Designing a nanobody against U-scoloptoxin(16)-Cw1a

The target is U-scoloptoxin(16)-Cw1a, from the centipede Cormocephalus westwoodi. The site considered here consists of strands rich in aromatic residues, together with a loop and a short stretch of helix.

Target sequence: EELATKHKHVEHCLGSDGEGHPLNEFWYDDGMCQRFYCFRDDEGIIYEQITNCPIAIAEGDCKINPGTAGSYPDCCPTVICPDSPKAF

Starting nanobody: EVQLLESGGGEVQPGGSLRLSCAASGFTFGFYVMSWYRQAPGKQREWVSHILESGNTYYAESVKGRFTISRDNAKNTLYLQMSSLRAEDTAVYYCARMGPGPGRGPDVWGQGTLVTVKP

This is the structural model for those sequences.
Amino acid sequence: EELATKHKHVEHCLGSDGEGHPLNEFWYDDGMCQRFYCFRDDEGIIYEQITNCPIAIAEGDCKINPGTAGSYPDCCPTVICPDSPKAF
Amino acid sequence: EVQLLESGGGEVQPGGSLRLSCAASGFTFGFYVMSWYRQAPGKQREWVSHILESGNTYYAESVKGRFTISRDNAKNTLYLQMSSLRAEDTAVYYCARMGPGPGRGPDVWGQGTLVTVKP
């Protein structure tokens, strides 16, 4: 998301939560299990960097184990496969 | 237990260079954002640099172009290469692991290593 590009002298990112977040700070959406980071590039334009969980793909007999409560990365799902048979 | 142990501090002349290291143990190093902070005498601790688990790096304006953060995930080690040092860089430098969760900064700190830039 590039909402901060409208305000070159602005010292924060406007997060999707509707809150202003200062430069060089992290914030989290625990419902989506995402981490956000506000930074300024070399041209002075302010960006938010979004980090998502790795895509969990359950092939064959593998299953997706949901993550724990909390913030990224603890809330990320993991893949458990029966070729390590204690998963059942 | 989670531990961070800095080394590499010392005295240096203006314009000089130092390399700080931070040995990490007790956690999966490659999964975390790692950072350097510093605290000059009589001042609040201030952010210096982040390195994300992806390898992306970010710097405070006061150190851009002079300091380089890096990581070696195979060795569980964080580095800070400091060049073109100035008197205002004199501080105790802290290695930090950035904790998850809203409103949180570092959740683990090292003990610090002193860098003195002699005028």

All structures and effects on binding described here come from computer prediction, and none is a laboratory measurement. Numbering is sequential along each chain rather than by an antibody scheme. Every swap is in the binder, whose binding loops are CDR1, CDR2 and CDR3, and target residues are always identified as such. Each round starts from the best design so far, called the parent sequence, and is compared with it.

Q: The starting nanobody has no reliable placement on the target, so its contacts are unknown. What does E53D/G99W do, shortening an acid in CDR2 and adding a large ring to CDR3?

A: It comes out behind in the prediction and is dropped. The placement remains uncertain, so contacts cannot explain why.

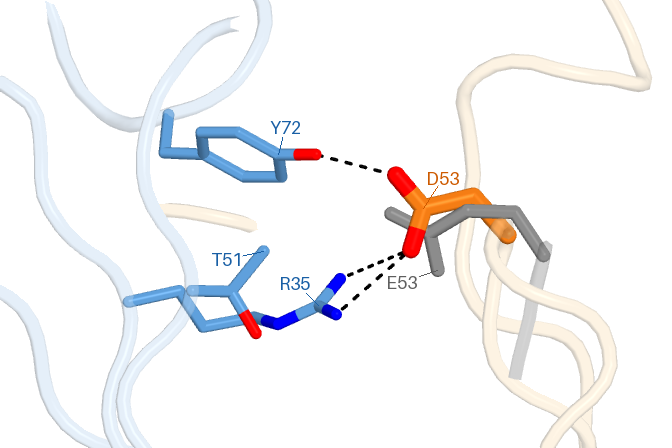
E53D near target R35, T51 and Y72, with the old side chain gray, the new one orange and target residues blue. The close-ups each come from a single predicted structure, whose polar contacts are dashed; the text follows the consensus of the predictions, so the two can differ.

Q: G101 in CDR3 also has no known partner. How does G101I, a branched hydrophobic residue in place of flexible glycine, fare?

A: This design is inferior by the score, again with no dependable structure to interpret. The starting nanobody remains the parent sequence.

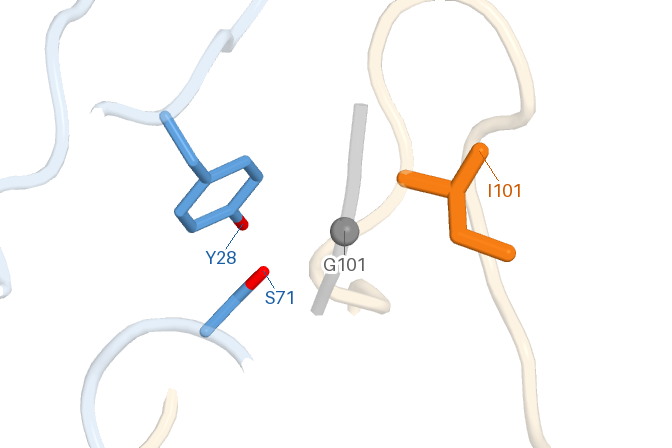
G101I beside target Y28 and S71.

Q: L52F trades a CDR2 leucine, its contacts likewise unknown, for an aromatic ring. What follows?

A: The swap comes out ahead in the prediction and is carried forward. The binder now takes a defined position, with F52 resting against target F26, Y37 and Q49. A flat ring probably fits this aromatic patch better than branched leucine does.

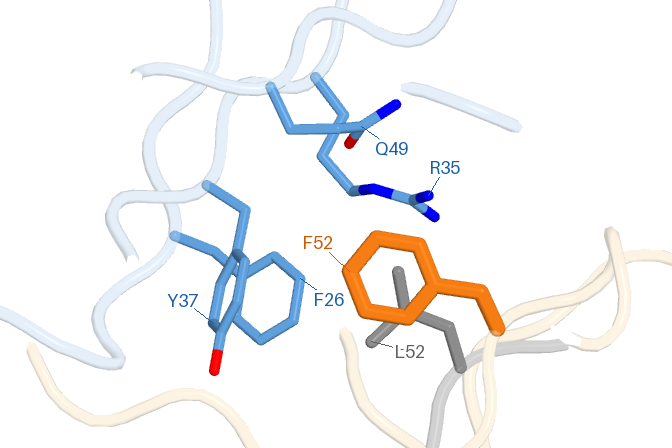
L52F among target F26, R35, Y37 and Q49.

Q: T28 in CDR1 lies against target F88, and F52 against target F26, Y37 and Q49. What happens when T28Y/F52W enlarges both?

A: The pair falls behind the parent sequence, and the binder loses its defined position. Tryptophan may be too large for the space phenylalanine fills, though T28Y could also be responsible.

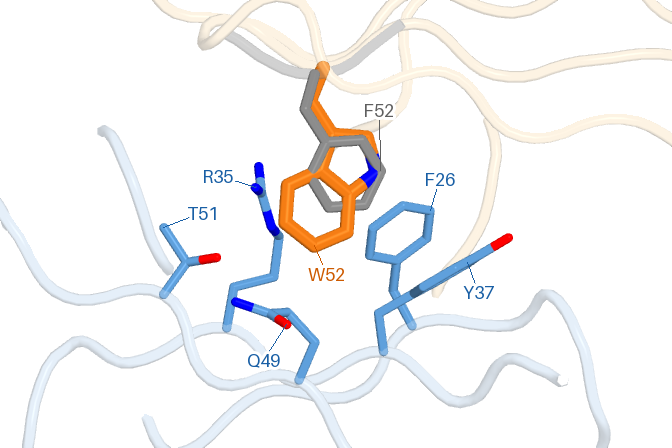
F52W with target F26, R35, Y37, Q49 and T51.

Q: F31 in CDR1 only grazes target P73. Does F31I change anything?

A: The prediction is about level, so the swap is not kept. I31 sits against target P73 and F88, and binder R104 gains contacts with target H21, F26 and W27, while binder K64 loses its salt bridge to target D42. These changes may offset one another.

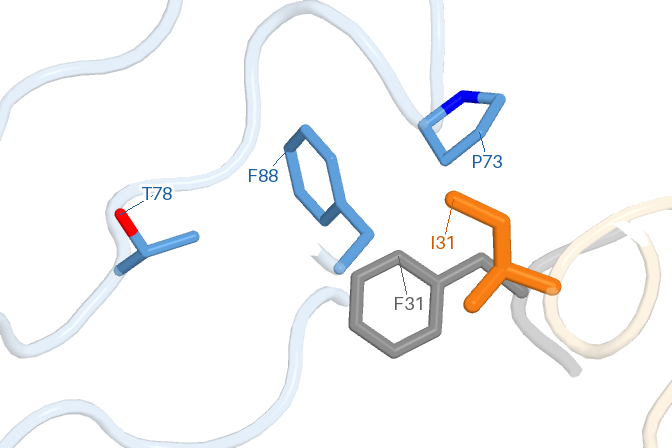
F31I near target P73, T78 and F88.

Q: Y58 in CDR2 leans on target Y37 and F39, while P100 in CDR3 brushes target Y28 and S71. What comes of Y58F/P100M?

A: It is inferior by the score and cannot be placed reliably. Either the missing hydroxyl or the longer side chain at position 100 could be the cause.

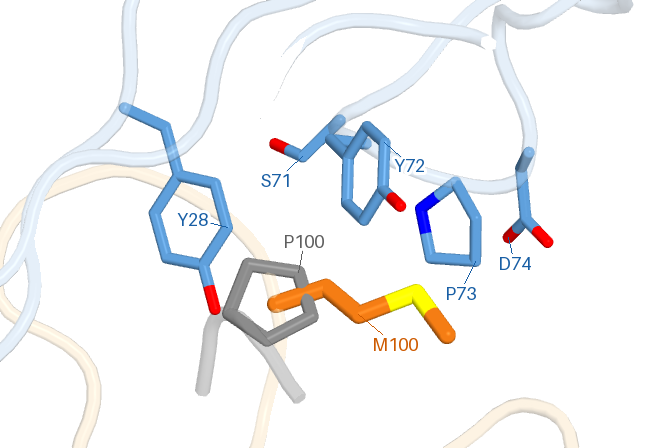
P100M beside target Y28, S71, Y72, P73 and D74.

Q: Y32 in CDR1 has no consistent partner, F52 covers the aromatic patch, and E53 makes a salt bridge to target R35 and a hydrogen bond to target Y72. How does Y32I/F52L/E53I compare?

A: It comes out far behind, with no settled position on the target. Returning to leucine undoes the earlier gain, and isoleucine cannot make either polar bond of E53. Both probably matter, though their shares cannot be separated from that of Y32I.

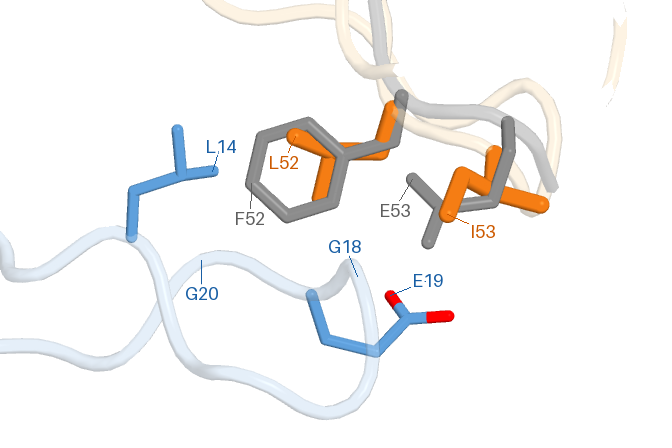
F52L/E53I near target L14, G18, E19 and G20, with the old binder overlaid on the new pose.

Q: G101 makes no lasting contact in the parent sequence. What does a long, positively charged side chain do there, in G101R?

A: The design is inferior by the score and is set aside. Its placement is uncertain, leaving no contacts to account for the result.

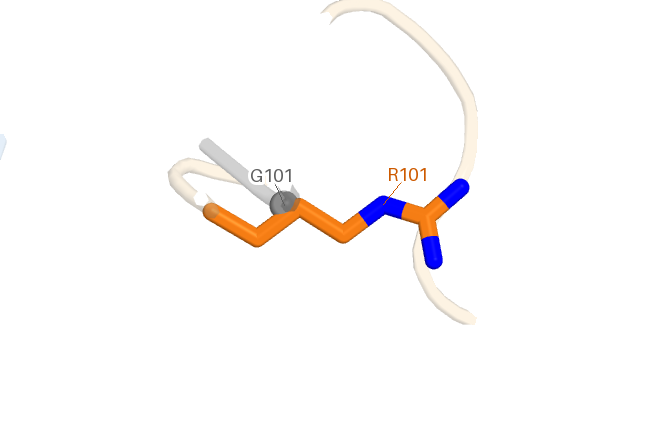
G101R, with no target residue close enough to be drawn.

Q: V33 in CDR1 touches target F26, and H50 in CDR2 touches target F26 and Y37. What if V33E/H50D makes both acidic?

A: The prediction puts it far behind, and the binder no longer docks convincingly. The likely reason is that charged groups pressed against aromatic rings must shed water without gaining a compensating partner.

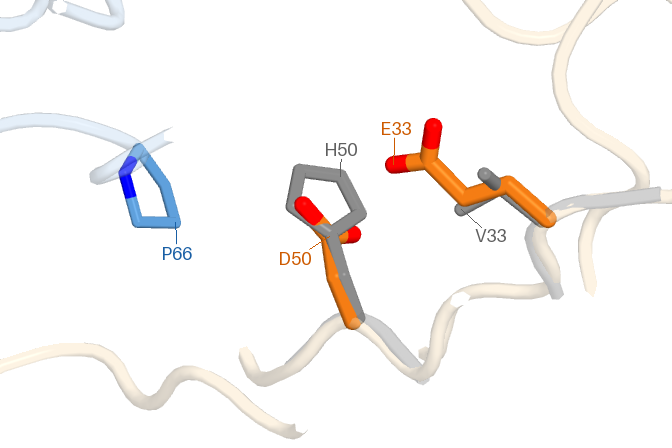
V33E/H50D near target P66, with the old binder overlaid on the new pose.

Q: F31 skims target P73, and Y32 has no steady contact. Where does F31M/Y32F land?

A: It roughly ties with the parent sequence, which stays. M31 settles against target P73 and F32 just reaches it, while the salt bridge from binder K64 to target D42 disappears. This edge of the interface seems to accept several hydrophobic shapes.

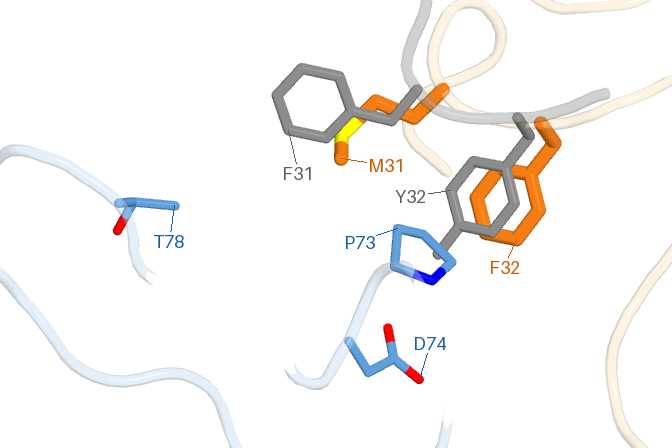
F31M/Y32F beside target P73, D74 and T78.

Q: T28K/F52W puts lysine where threonine meets target F88, and tryptophan where phenylalanine meets target F26, Y37 and Q49. What is the result?

A: It is inferior by the score, with no trustworthy placement. Tryptophan at position 52 now trails alongside two different swaps at position 28. That suggests it is too bulky, although both designs also give up T28.

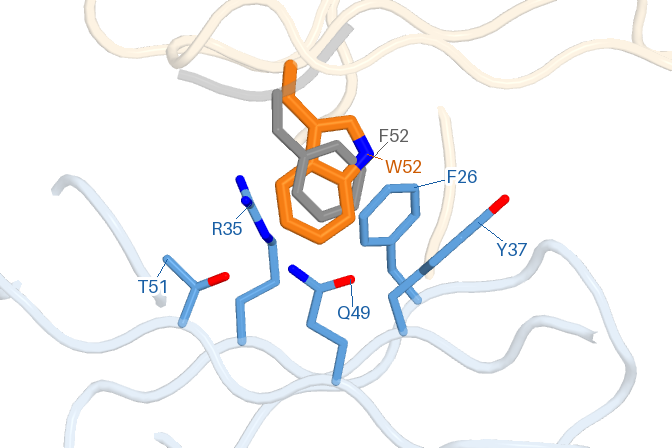
F52W among target F26, R35, Y37, Q49 and T51.

Q: Y32 still lacks a regular partner, and Y58 rests on target Y37 and F39. What does removing both rings with Y32M/Y58R do?

A: The outcome is essentially unchanged, and neither swap is kept. M32 finds no steady partner, while R58 still lies against target Y37 and F39, plausibly because the flat end of arginine can stand in for a ring. The binder shifts, bringing R104 onto target W27 and Y28 but losing the bonds from E53 to target Y72 and from K64 to target D42.

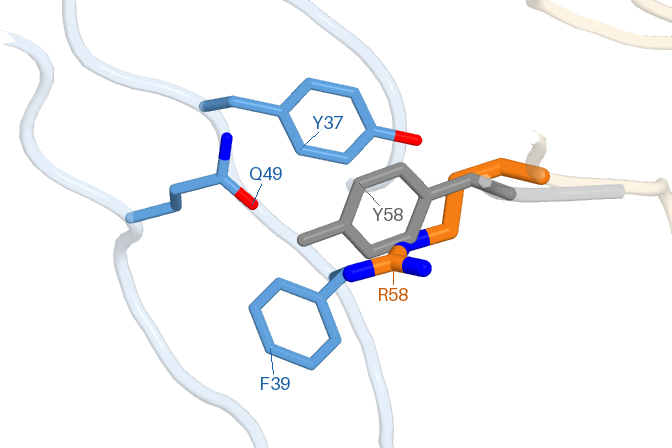
Y58R with target Y37, F39 and Q49.

Q: In CDR3, M98 contacts target F26, and P100 lightly touches target Y28 and S71. How does M98I/P100G fare?

A: It is superior by the score and becomes the parent sequence. I98 keeps the contact with target F26, and G100 brushes target Y28, S71 and Y72. Binder F52 now also reaches target R35, while K64 loses its bridge to target D42. A more compact hydrophobic residue and a freer backbone may help the loop settle, but neither swap can be credited alone.

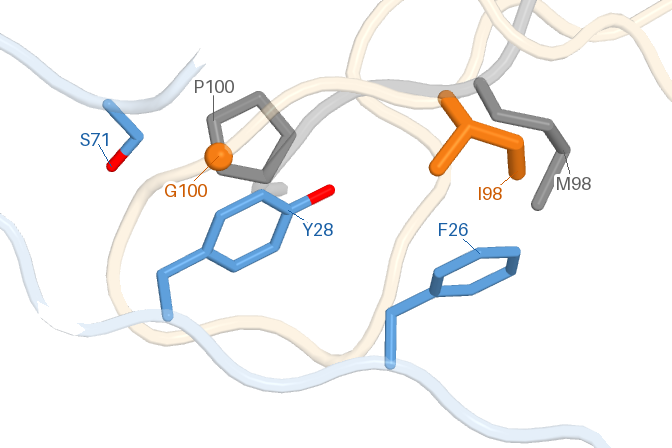
M98I/P100G near target F26, Y28 and S71.

Q: The backbone of G99 forms a hydrogen bond to target Y28. What happens when G99P stiffens it?

A: The swap comes out behind in the prediction. That bond survives, but binder H50 loses its hydrogen bond to the backbone of target N24. Proline may constrain CDR3 in a way that alters how the rest of the binder sits.

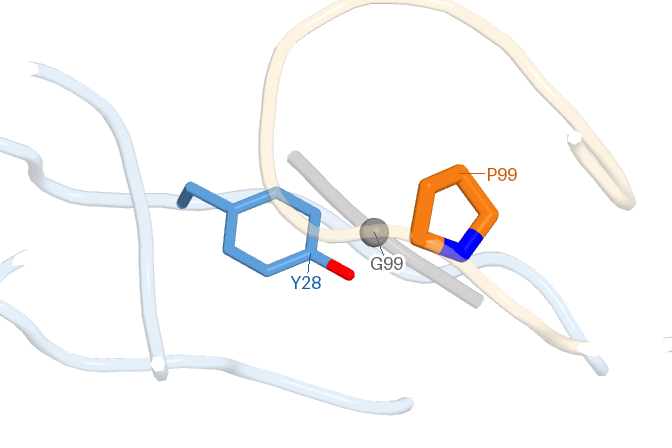
G99P beside target Y28.

Q: H50 bonds to the backbone of target N24 and touches target F26 and Y37. Y58 covers target Y37 and F39, and R104 in CDR3 grazes target F26. What does H50V/Y58V/R104N bring?

A: The trio is inferior by the score. N104 forms hydrogen bonds to target E25 and the target F26 backbone, but V50 keeps only target F26, and V58 hardly reaches target N24 and Y37. Binder E53 also loses its bond to target Y72 and sits near the like charge of target E2. The valines probably give up more across the strands than the new contacts repay.

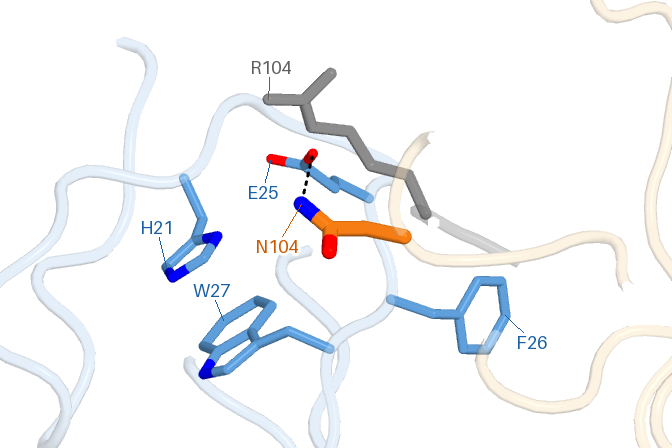
R104N with target H21, E25, F26 and W27.

Q: F31 makes glancing contact with target P73, as G101 does with target Y28 and S71, while P102 has no consistent partner. How does F31I/G101R/P102I compare?

A: It comes out slightly ahead, and all three swaps join the parent sequence. I31 fits against target P73, R101 brushes target D74, and I102 brushes target S71. Binder G100 gains backbone-to-backbone hydrogen bonds with target S71 and Y72, as G99 loses its bond to target Y28. This pairing may explain the small gain. Earlier, F31I alone is level and G101R alone trails, so the surrounding loop sequence appears to matter.

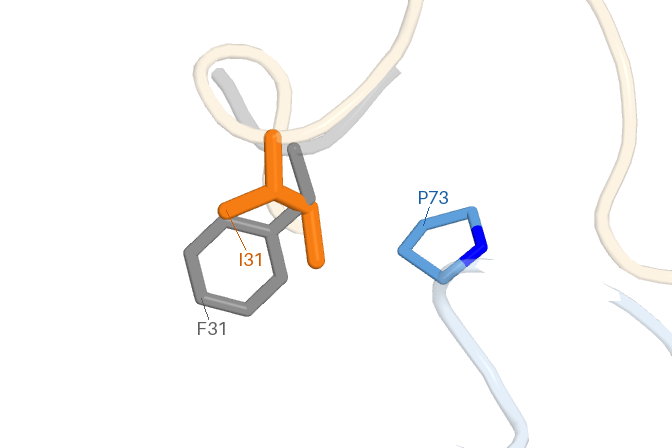
F31I beside target P73.

Q: I31 now rests on target P73, G99 skims target Y28 and Y72, and G103 skims target W27, Y28 and S71. What follows from I31M/G99R/G103P?

A: The design falls behind in the prediction. R99 forms a salt bridge to target D74 and R101 another to target D30, but M31 loosens and P103 has no steady contact. The binder shifts, losing the hydrogen bonds from Y32 to target D74 and from E53 to target Y72, along with the contact of F52 with target R35. The new salt bridges apparently do not make up for that disturbance.

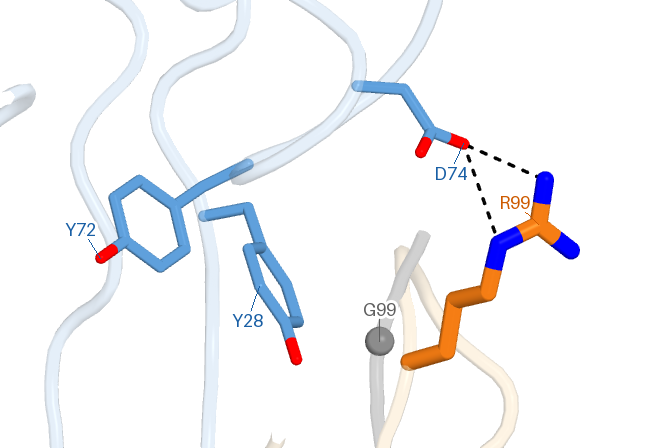
G99R near target Y28, Y72 and D74.

Q: H50 still engages target N24, F26 and Y37, and Y58 engages target Y37 and F39. What happens with different rings at both, in H50W/Y58F?

A: It is far inferior by the score, and no reliable placement remains. Tryptophan may crowd the space where histidine fits and donates a hydrogen bond. Y58F is never tested alone, however, and may share the blame.

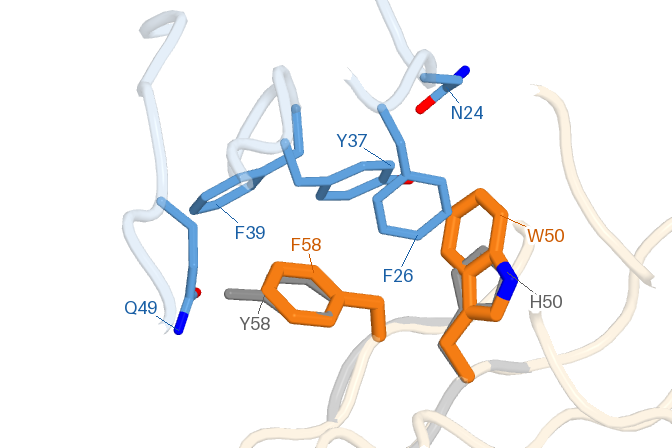
H50W/Y58F with target N24, F26, Y37, F39 and Q49, the old binder overlaid on the new pose.

Q: G103 lies in light contact with target W27, Y28 and S71. What does the small polar side chain of G103S do?

A: It comes out behind and is not kept. S103 grazes only target Y28, and binder G100 loses its backbone pairing with target Y72 while gaining a bond to target S71. Glycine may permit a loop shape that serine, and perhaps proline, disfavors.

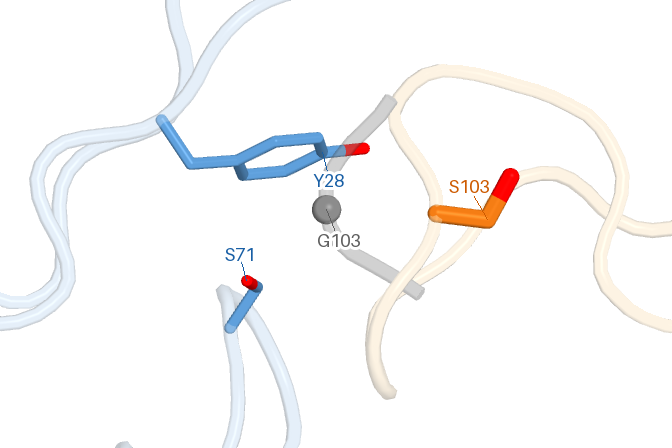
G103S beside target Y28 and S71.

The best design overall carries F31I/L52F/M98I/P100G/G101R/P102I. It comes out far ahead of the starting nanobody in the prediction, and its interface is modelled with moderate confidence.

Final sequence: EVQLLESGGGEVQPGGSLRLSCAASGFTFGIYVMSWYRQAPGKQREWVSHIFESGNTYYAESVKGRFTISRDNAKNTLYLQMSSLRAEDTAVYYCARIGGRIGRGPDVWGQGTLVTVKP

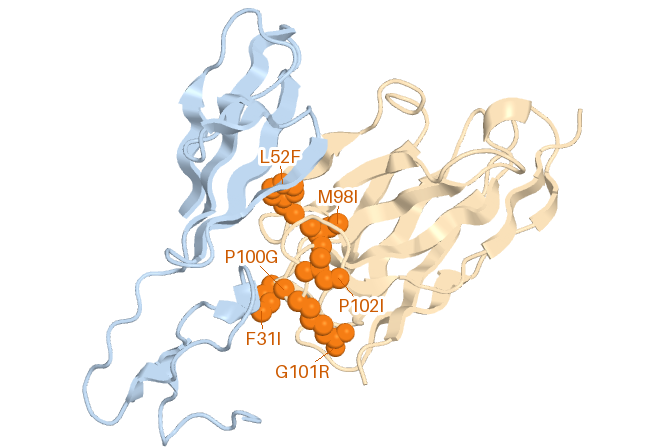
The final complex, with the target pale blue, the binder pale orange and side chains that differ from the start as orange spheres.

The predictions favor a binder that covers target F26, Y37 and F39 with closely fitting, mostly uncharged side chains. Phenylalanine at position 52 has the clearest support from a single swap. Around it, V33 and I98 supply compact hydrophobic contacts, and H50 combines packing with a hydrogen bond to the backbone of target N24, a residue that framework W47 also touches. Position 58 appears to need reach, which tyrosine and arginine both provide. Polar residues complete this region, with E53 pairing with target R35 and Y72, and S54 and N56 bonding to target E2.

Toward the target's loop and helix, the predictions favor glycines at positions 99, 100 and 103, with the G100 backbone paired to target S71 and Y72. Position 31 accepts several hydrophobic residues beside target P73, and Y32 adds a hydrogen bond to target D74. Single swaps argue against proline at 99 and serine at 103. Combined swaps suggest, less directly, avoiding acids at 33 and 50, tryptophan at 50 or 52, valines at 50 and 58, and new salt bridges that come at the expense of the CDR2 contacts.